The target was glutaredoxin from Shewanella.

Target sequence: MTRVEIYGRPGCAYCSMVRRLFDSKQVAYRYYDVYAEPNRMQELRCRTKARNFPQVFIDEISMGGLEEILTLNKQQRLPI

Starting nanobody sequence: QVQLQESGGGLVQAGGSLRLSCAASGTDIEILLGGWYRQAPGKERELVASINPLDITNYADSVKGRFTISRDNAKNTVYLQMNSLKPEDTAVYYCAVYLQILTGGRRWEKYWGQGTQVTVSS

Predicted starting complex, target first:
């Protein structure tokens, strides 16, 4: 089973957009609000150097943020 | 039908370098995700390096600055360049790849290599 993790923050429109994409594909994911759970921000800093939100991981592998996910989806190269 | 061939492991002195290769063979395939994992005796397997289809790479803290993951799409091969090796890097290294099968409507599959021993002596 492929595991999808999304790190986001409050008031993040891009985070909502990426969630809707996965919802539309009926793909389960875990969503972490790094402000509501500060330990998730610490985790994220160890997992990627990127500072923008959202940040998406598939089976531990960094996929990037919204722009990268939309690009991969358009190219039909998103393994979900 | 798809085969993964890992190569490049072995015994090396501390401070040395090795380059691991993971080649996928098959027709009409594309590597979507690549990763190198390692497992030392008595420890859990850990992801040490990964690369996605847009060439975004990430590394475990323990190898940052020393290891580099890359790929050659023409050869369907993922590489791990390991520099400044330490005895702590001793482990069996496994490649994992997510392949898209270009025939058959965007099907993808995950494959693991058999593992290759890397031993770093002091």
């Amino acid at each position: 089973m492929t595991r999808v993790e999304i790190y986001g923050r409050p008031g993040c429109a891009y985070c909502s957009m990426v969630r809707r994409l996965f919802d539309s594909k009926q793909v389960a994911y875990r969503y972490y609000d790094v402000y509501a759970e500060p330990n998730r921000m610490q985790e994220l800093r160890c997992r990627t150097k990127a500072r923008n939100f959202p940040q998406v991981f598939i089976d531990e592998i960094s996929m990037g943020g919204l722009e990268e996910i939309l690009t991969l989806n358009k190219q039909q190269r998103l393994p979900i | 039908q798809v085969q993964l061939q890992e190569s490049g492991g072995g015994l090396v002195q501390a401070g040395g370098s090795l380059r691991l290769s993971c080649a996928a063979s098959g027709t009409d395939i594309e590597i979507l995700l690549g990763g190198w994992y390692r497992q030392a005796p008595g420890k859990e397997r850990e992801l040490v390096a990964s690369i996605n289809p847009l060439d975004i790479t990430n590394y475990a803290d323990s190898v940052k600055g020393r290891f580099t993951i890359s790929r050659d799409n023409a050869k369907n091969t993922v590489y791990l360049q390991m520099n400044s090796l330490k005895p702590e890097d001793t482990a069996v290294y496994y490649c994992a790849v997510y392949l898209q099968i270009l025939t058959g409507g965007r099907r993808w599959e995950k494959y693991w290599g058999q593992g290759t021993q890397v031993t770093v002596s002091s």

All structures and outcomes here were computed, so "better" and "poorer" refer to predictions rather than measured affinities.

Trial 1 made the substitution N58D in the binder's CDR2 loop (residues are numbered sequentially along each chain). Asn58 had hydrogen-bonded to the target's Ser62 and to the backbone of its Arg47. The variant was a poorer predicted binder, and the starting design remained the running best. Asp58 kept the Ser62 bond and touched the target's Thr48, but it let go of Arg47, which may explain the decline.

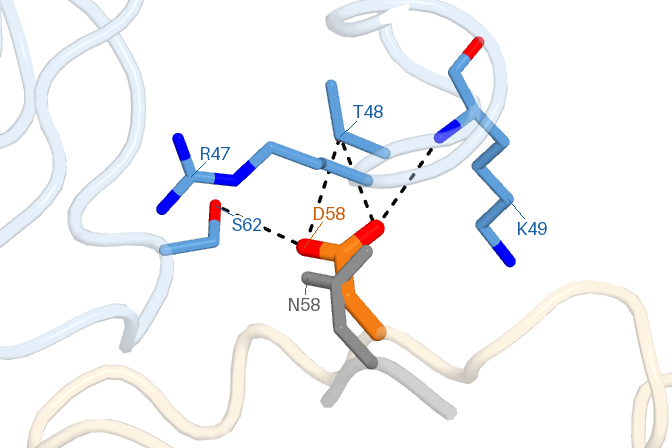
N58D is shown with the old side chain in gray, the new one in orange, and the target's Arg47, Thr48, Lys49 and Ser62 in blue. Throughout, dashed lines are the polar contacts of just the one model drawn; the text counts only contacts that most of the models share.

Trial 2 combined L32F, G34H and I56L. Leu32 had rested against the target's Arg77 and Pro79, Gly34 had grazed its Ile61, and Ile56 had leaned on its Glu68. This gave a poorer predicted binder and was dropped. Phe32 lost Pro79, His34 still only grazed Ile61, and Leu56 traded Glu68 for faint contact with the target's Ser62 and Gly64. Looser packing is a plausible cause, though no single substitution could be blamed.

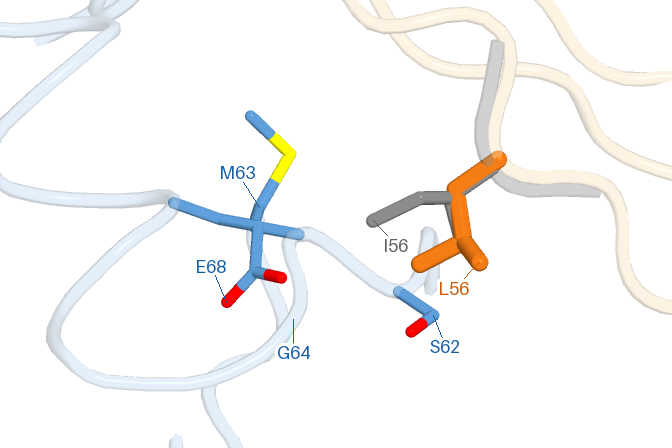
I56L is shown beside the target's Ser62, Met63, Gly64 and Glu68.

Trial 3 brought together L33Y in CDR1 with Y98G and W108Y in CDR3. Leu33 had sat on the target's hydrophobic Ile61, Met63 and Pro79, Tyr98 had hydrogen-bonded to its Asp59, and Trp108 had covered its Thr2, Pro79 and Ile80. The result was a better predicted binder and became the running best.

Gly98 made no steady contact, but Tyr33 and Tyr108 both hydrogen-bonded to Asp59 while keeping much of the earlier packing. Elsewhere, the binder's Tyr37 gained a hydrogen bond to the target's Glu60, as did its Pro53 backbone to the target's Arg77, while its Asn58 lost the bond to the target's Ser62. The new tyrosines may have taken over Tyr98's polar role.

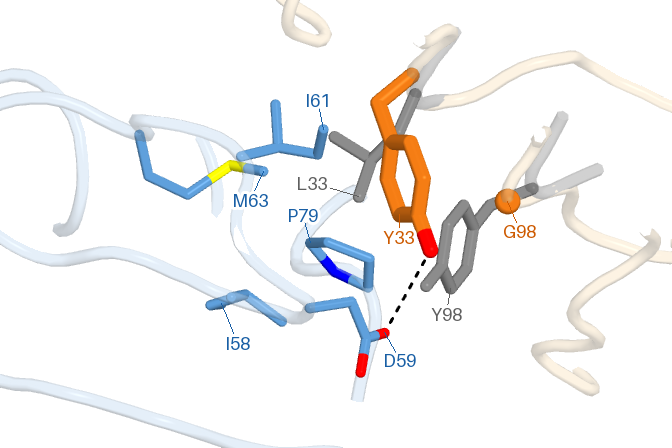
L33Y and Y98G are shown with the target's Asp59, Ile61, Met63 and Pro79.

Trial 4 tested Y33F, removing the hydroxyl from a ring that had hydrogen-bonded to the target's Asp59 and lain against its Ile61 and Pro79. A better predicted binder emerged, and the substitution was carried forward. Phe33 kept Ile61 and Pro79 but left Asp59. The binder's Lys110 also lost a salt bridge to Asp59 and a hydrogen bond to the target's Met1 backbone. The lost bonds do not explain a gain, but burying a hydroxyl beside this greasy patch may have cost more than it returned.

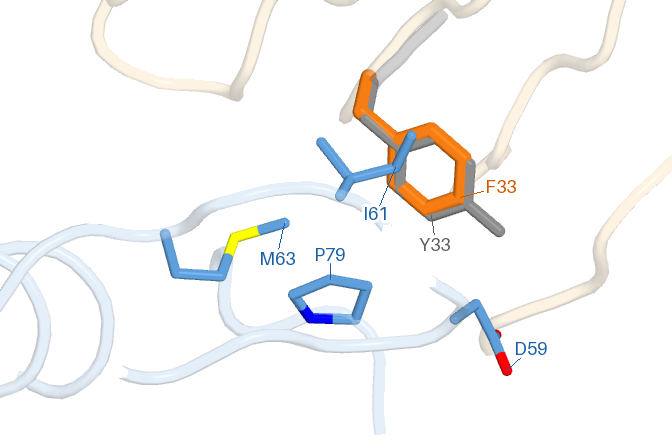
Y33F is shown among the target's Asp59, Ile61, Met63 and Pro79.

Trial 5 introduced N52T, R106Y and Y108F. Asn52 had hydrogen-bonded to the target's Ser62 backbone and touched its Met63. Arg106 had bonded to the target's Gln76, and Tyr108 to its Asp59 while covering its Thr2, Pro79 and Ile80. The design was a far poorer predicted binder and was discarded. Thr52 kept Met63, Tyr106 only brushed Gln76, and Phe108 kept Pro79 and Ile80. Each position had given up hydrogen bonding, and the losses probably added up.

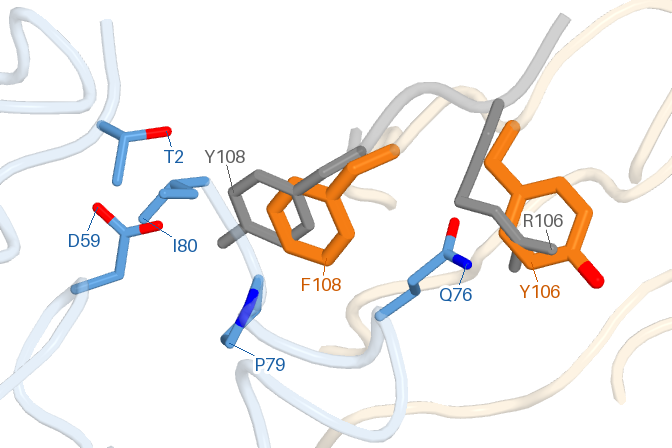
Y108F and R106Y are shown with the target's Thr2, Asp59, Gln76, Pro79 and Ile80.

Trial 6 made the single substitution K110N in CDR3, where Lys110 had lain against the target's Asp59. It produced a far poorer predicted binder, leaving the running best unchanged. The variant could not be placed reliably on the target, so its contacts were unknown. A long, positive side chain may suit this acidic spot in a way that short, neutral asparagine cannot.

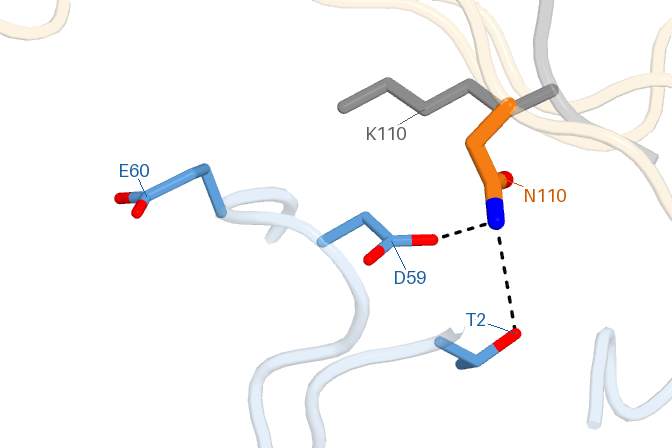
K110N is shown near the target's Thr2, Asp59 and Glu60.

Trial 7 combined F33H, N52L and L54K. Phe33 had contacted the target's Ile61 and Pro79, Asn52 its Ser62 and Met63, and Leu54 its Glu68 and Leu72. This was a far poorer predicted binder and was set aside. No dependable binding geometry emerged. Making hydrophobic positions polar while making a polar one hydrophobic may have mismatched the surface in several places.

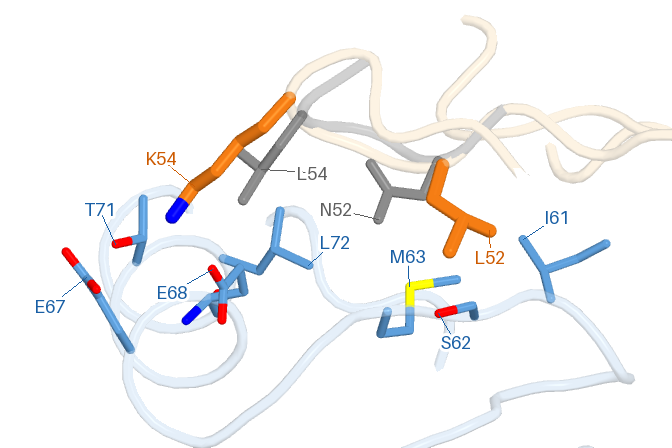
L54K and N52L are shown near the target's Ser62, Met63, Glu68 and Leu72, with the variant overlaid on the earlier design's pose.

Trial 8 tried N58E, R106G and Y108L. Asn58 had by now only skimmed the target's Arg47, Thr48, Lys49 and Ser62, whereas Arg106 had bonded to its Gln76 and Tyr108 had spanned its Thr2, Asp59, Pro79 and Ile80. The variant came out as a far poorer predicted binder and was not kept. Neither Glu58 nor Gly106 held a steady contact, and Leu108 reached only Pro79. The reduced CDR3 footprint likely contributed.

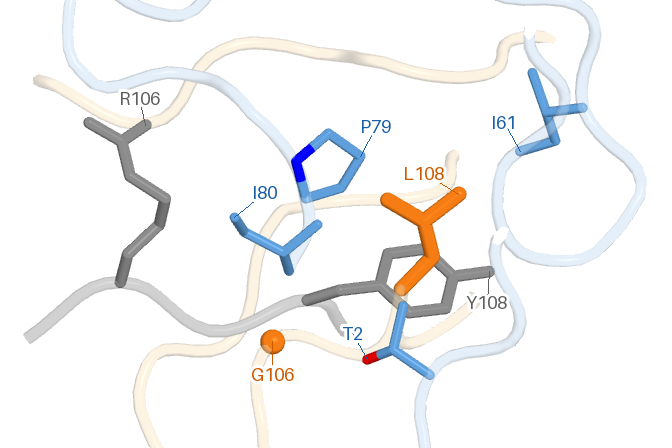
Y108L and R106G are shown with the target's Thr2, Ile61, Pro79 and Ile80, with the old binder overlaid on the new pose.

Trial 9 made F33S, R106K and Y108G. The rings of Phe33 and Tyr108 had both met the target's Pro79 and nearby residues, while Arg106 had engaged its Gln76. The running best stood, as this was a far poorer predicted binder. Its position on the target was uncertain, but removing both rings plausibly stripped away much of the hydrophobic contact.

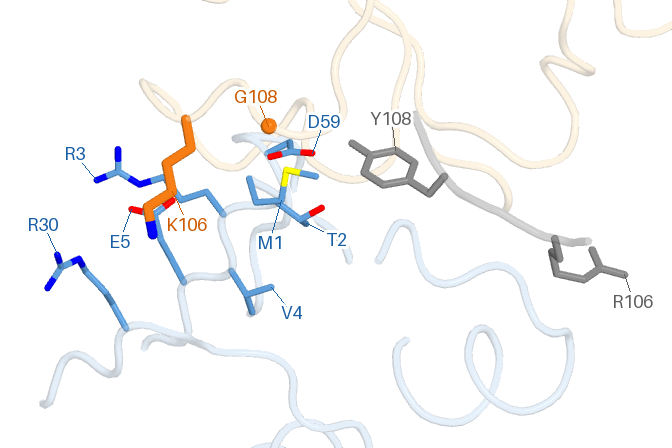
Y108G and R106K are shown near the target's Met1, Thr2, Arg3 and Asp59, with the variant superimposed on the earlier design's pose.

Trial 10 tested N52P alone. Asn52 had been hydrogen-bonded to the target's Ser62 backbone and in contact with its Met63. Proline made the design a far poorer predicted binder and was rejected. The modelled complex was too uncertain to read contacts from. Proline lacks asparagine's side-chain amide and restricts the backbone, so it may have disturbed the fit of CDR2.

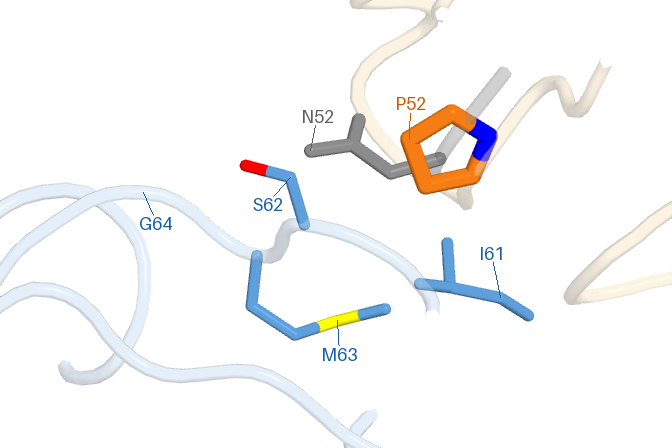
N52P is shown alongside the target's Ile61, Ser62, Met63 and Gly64.

Trial 11 grouped F33N, I51K and R106S. Phe33 had covered the target's Ile61 and Pro79, Ile51 had just reached that same Ile61, and Arg106 had bonded to the target's Gln76. The outcome was a far poorer predicted binder, and nothing was retained. With no trustworthy placement, the cause stayed open, though losing the ring at 33 and putting a charge in place of hydrophobic Ile51 are both candidates.

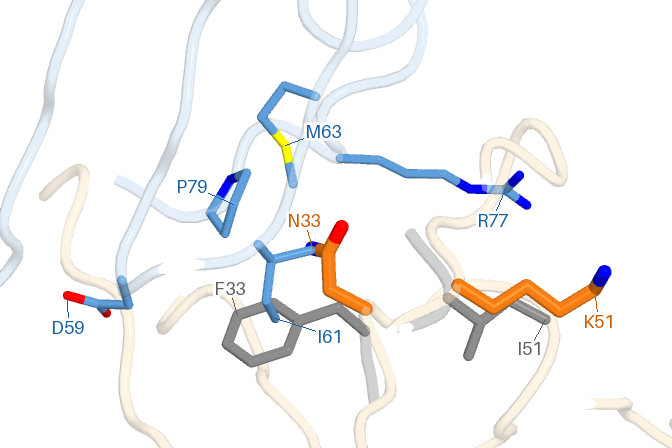
F33N and I51K are shown with the target's Asp59, Ile61, Met63, Arg77 and Pro79.

Trial 12 introduced G34K, I51V and L54F. Gly34 and Ile51 had lightly touched the target's Ile61, and Leu54 had rested on its helical residues Glu68 and Leu72. This too was a far poorer predicted binder and was dropped. No reliable arrangement was found for the complex. The added bulk at 34 or 54 may have been hard to accommodate.

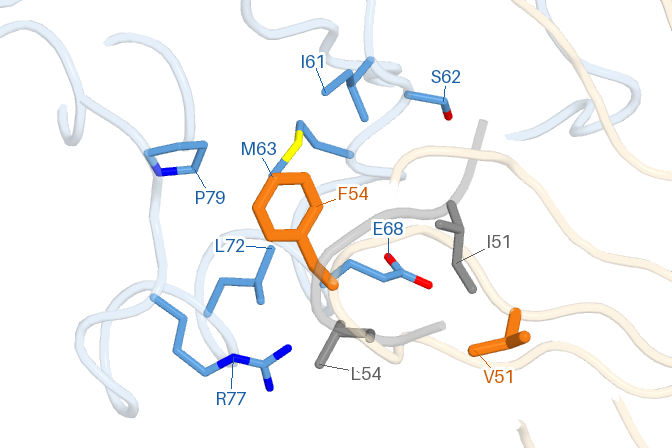
L54F and I51V are shown near the target's Ile61, Met63, Glu68 and Leu72.

Trial 13 combined F33L, N58A and Y108F. Phe33 had lain on the target's Ile61 and Pro79, Asn58 had skimmed the area around its Arg47, and Tyr108 had engaged its Thr2, Asp59, Pro79 and Ile80. The variant was a poorer predicted binder and did not replace the running best. Leu33 kept its partners and added the target's Met63, Ala58 made only faint contact, and the binder's Lys110 regained its bonds to the target's Met1 and Asp59. Phe108, however, held only Pro79, making it a likely but unproven source of the decline.

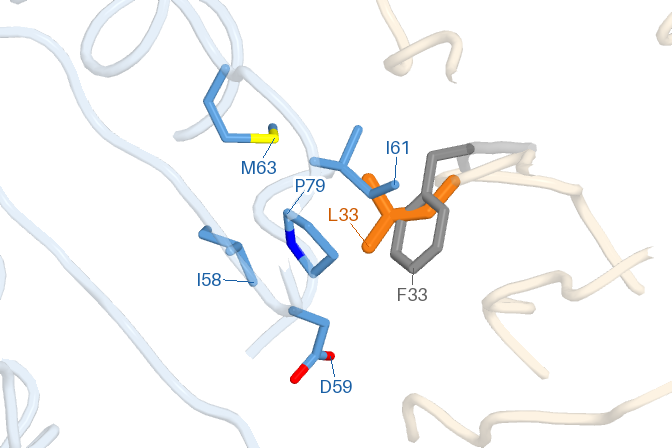
F33L is shown among the target's Ile58, Asp59, Ile61, Met63 and Pro79.

Trial 14 made P53V, N58Y and L99V. Pro53 had touched the target's Met63 and Leu72 and used its backbone to hydrogen-bond to the target's Arg77. Asn58 had made only glancing contacts, and Leu99 no steady ones. This was a better predicted binder and took over as the running best.

Val53 settled against Arg77 and Tyr58 against the target's Arg47, while Val99 still had no steady partner. The binder's Ile56 gained contact with the target's Ser62 and Glu68, although its Asn52 lost the bond to the Ser62 backbone. The binder's Arg71 also no longer sat close to the like-charged Arg77. Broader CDR2 packing and less repulsion could both have helped, but the substitutions were not tested separately.

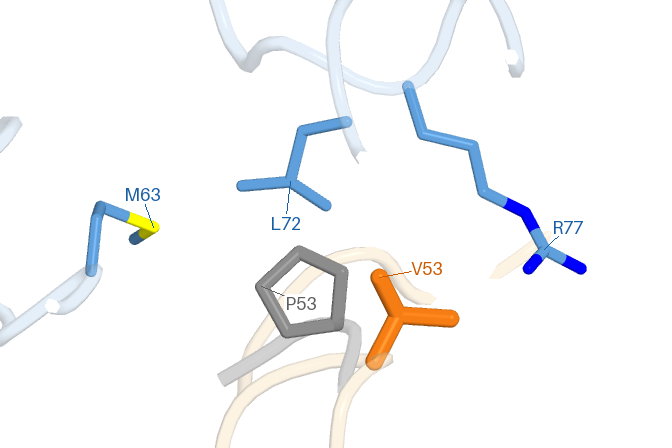
P53V is shown with the target's Met63, Leu72 and Arg77.

Trial 15 tested N52G, removing a side chain that had rested on the target's Met63. The result was a far poorer predicted binder, so asparagine stayed. Gly52 only grazed the target's Ile61. The binder's Val53 gained the target's Leu72, but its Phe33, Leu47 and Ile56 lost the target's Met63, Ile61 and Ser62, respectively. This suggests that Asn52 supported the surrounding fit even without its hydrogen bond to the target.

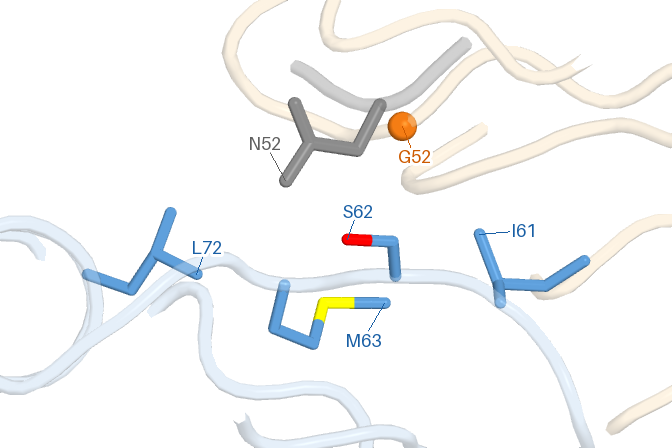
N52G is shown beside the target's Ile61, Ser62, Met63 and Leu72.

Trial 16 tried I56K, where Ile56 had lain across the target's Ser62, Met63 and Glu68. Lysine gave a poorer predicted binder and was not adopted. Lys56 formed a salt bridge with Glu68 but left Ser62 and Met63, and the binder's Asn52 lost Met63 as well. The charge pair apparently did not make up for the lost packing.

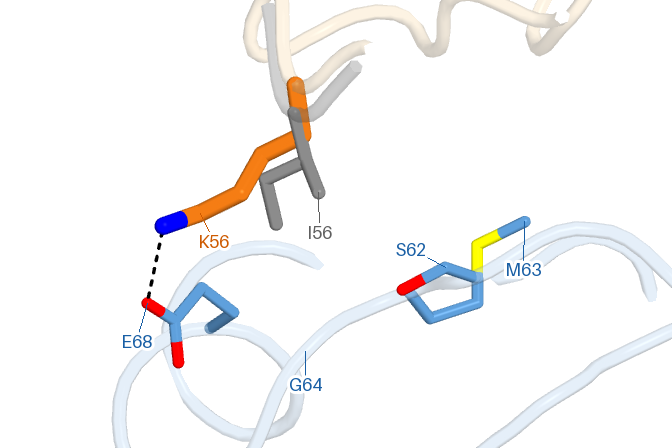
I56K is shown with the target's Ser62, Met63, Gly64 and Glu68.

The overall best was the design from trial 14, a far better predicted binder than the start, with a confidently modelled interface. Relative to the starting nanobody, it carried L33F, P53V, N58Y, Y98G, L99V and W108Y.

Final sequence: QVQLQESGGGLVQAGGSLRLSCAASGTDIEILFGGWYRQAPGKERELVASINVLDITYYADSVKGRFTISRDNAKNTVYLQMNSLKPEDTAVYYCAVGVQILTGGRRYEKYWGQGTQVTVSS

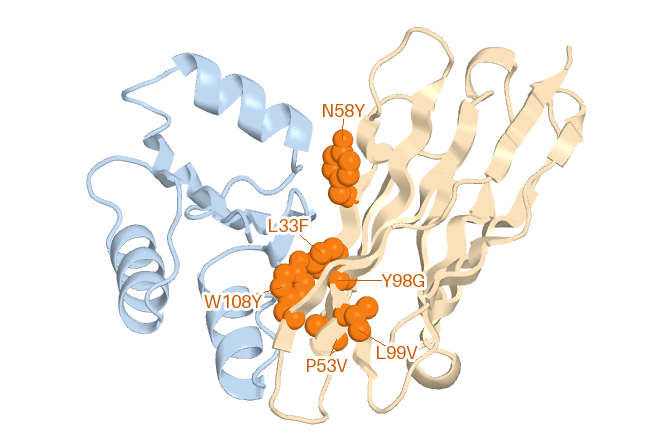
The final complex is shown with the target in pale blue, the binder in pale orange, and the side chains that differ from the start as orange spheres.

The predictions favored hydrophobic cover for the target's Ile61, Met63 and Pro79, with polar partners around it. At binder position 33, phenylalanine was preferred to tyrosine. At 108, the best design used tyrosine, whose ring met the target's Pro79 and Ile80 while it hydrogen-bonded to the target's Asp59. Single substitutions supported keeping the binder's compact, polar Asn52 beside Met63, its branched Ile56 across the target's Ser62, Met63 and Glu68, and its positive Lys110 near Asp59.

Evidence for the other positions came from grouped substitutions and was less certain. It favored the binder's Leu32 and Val53 against the target's Arg77, Leu54 on the helix bearing the target's Leu72, Tyr58 against the target's Arg47, and Arg106 by the target's Gln76.

The predictions disfavored glycine or proline at binder position 52, lysine at 56, an acid at 58 and asparagine at 110, along with combinations that put a small polar residue at 33 or removed the tyrosine at 108. At positions 33 and 56, they preferred a well-fitting hydrophobic side chain to one offering an extra hydrogen bond or salt bridge.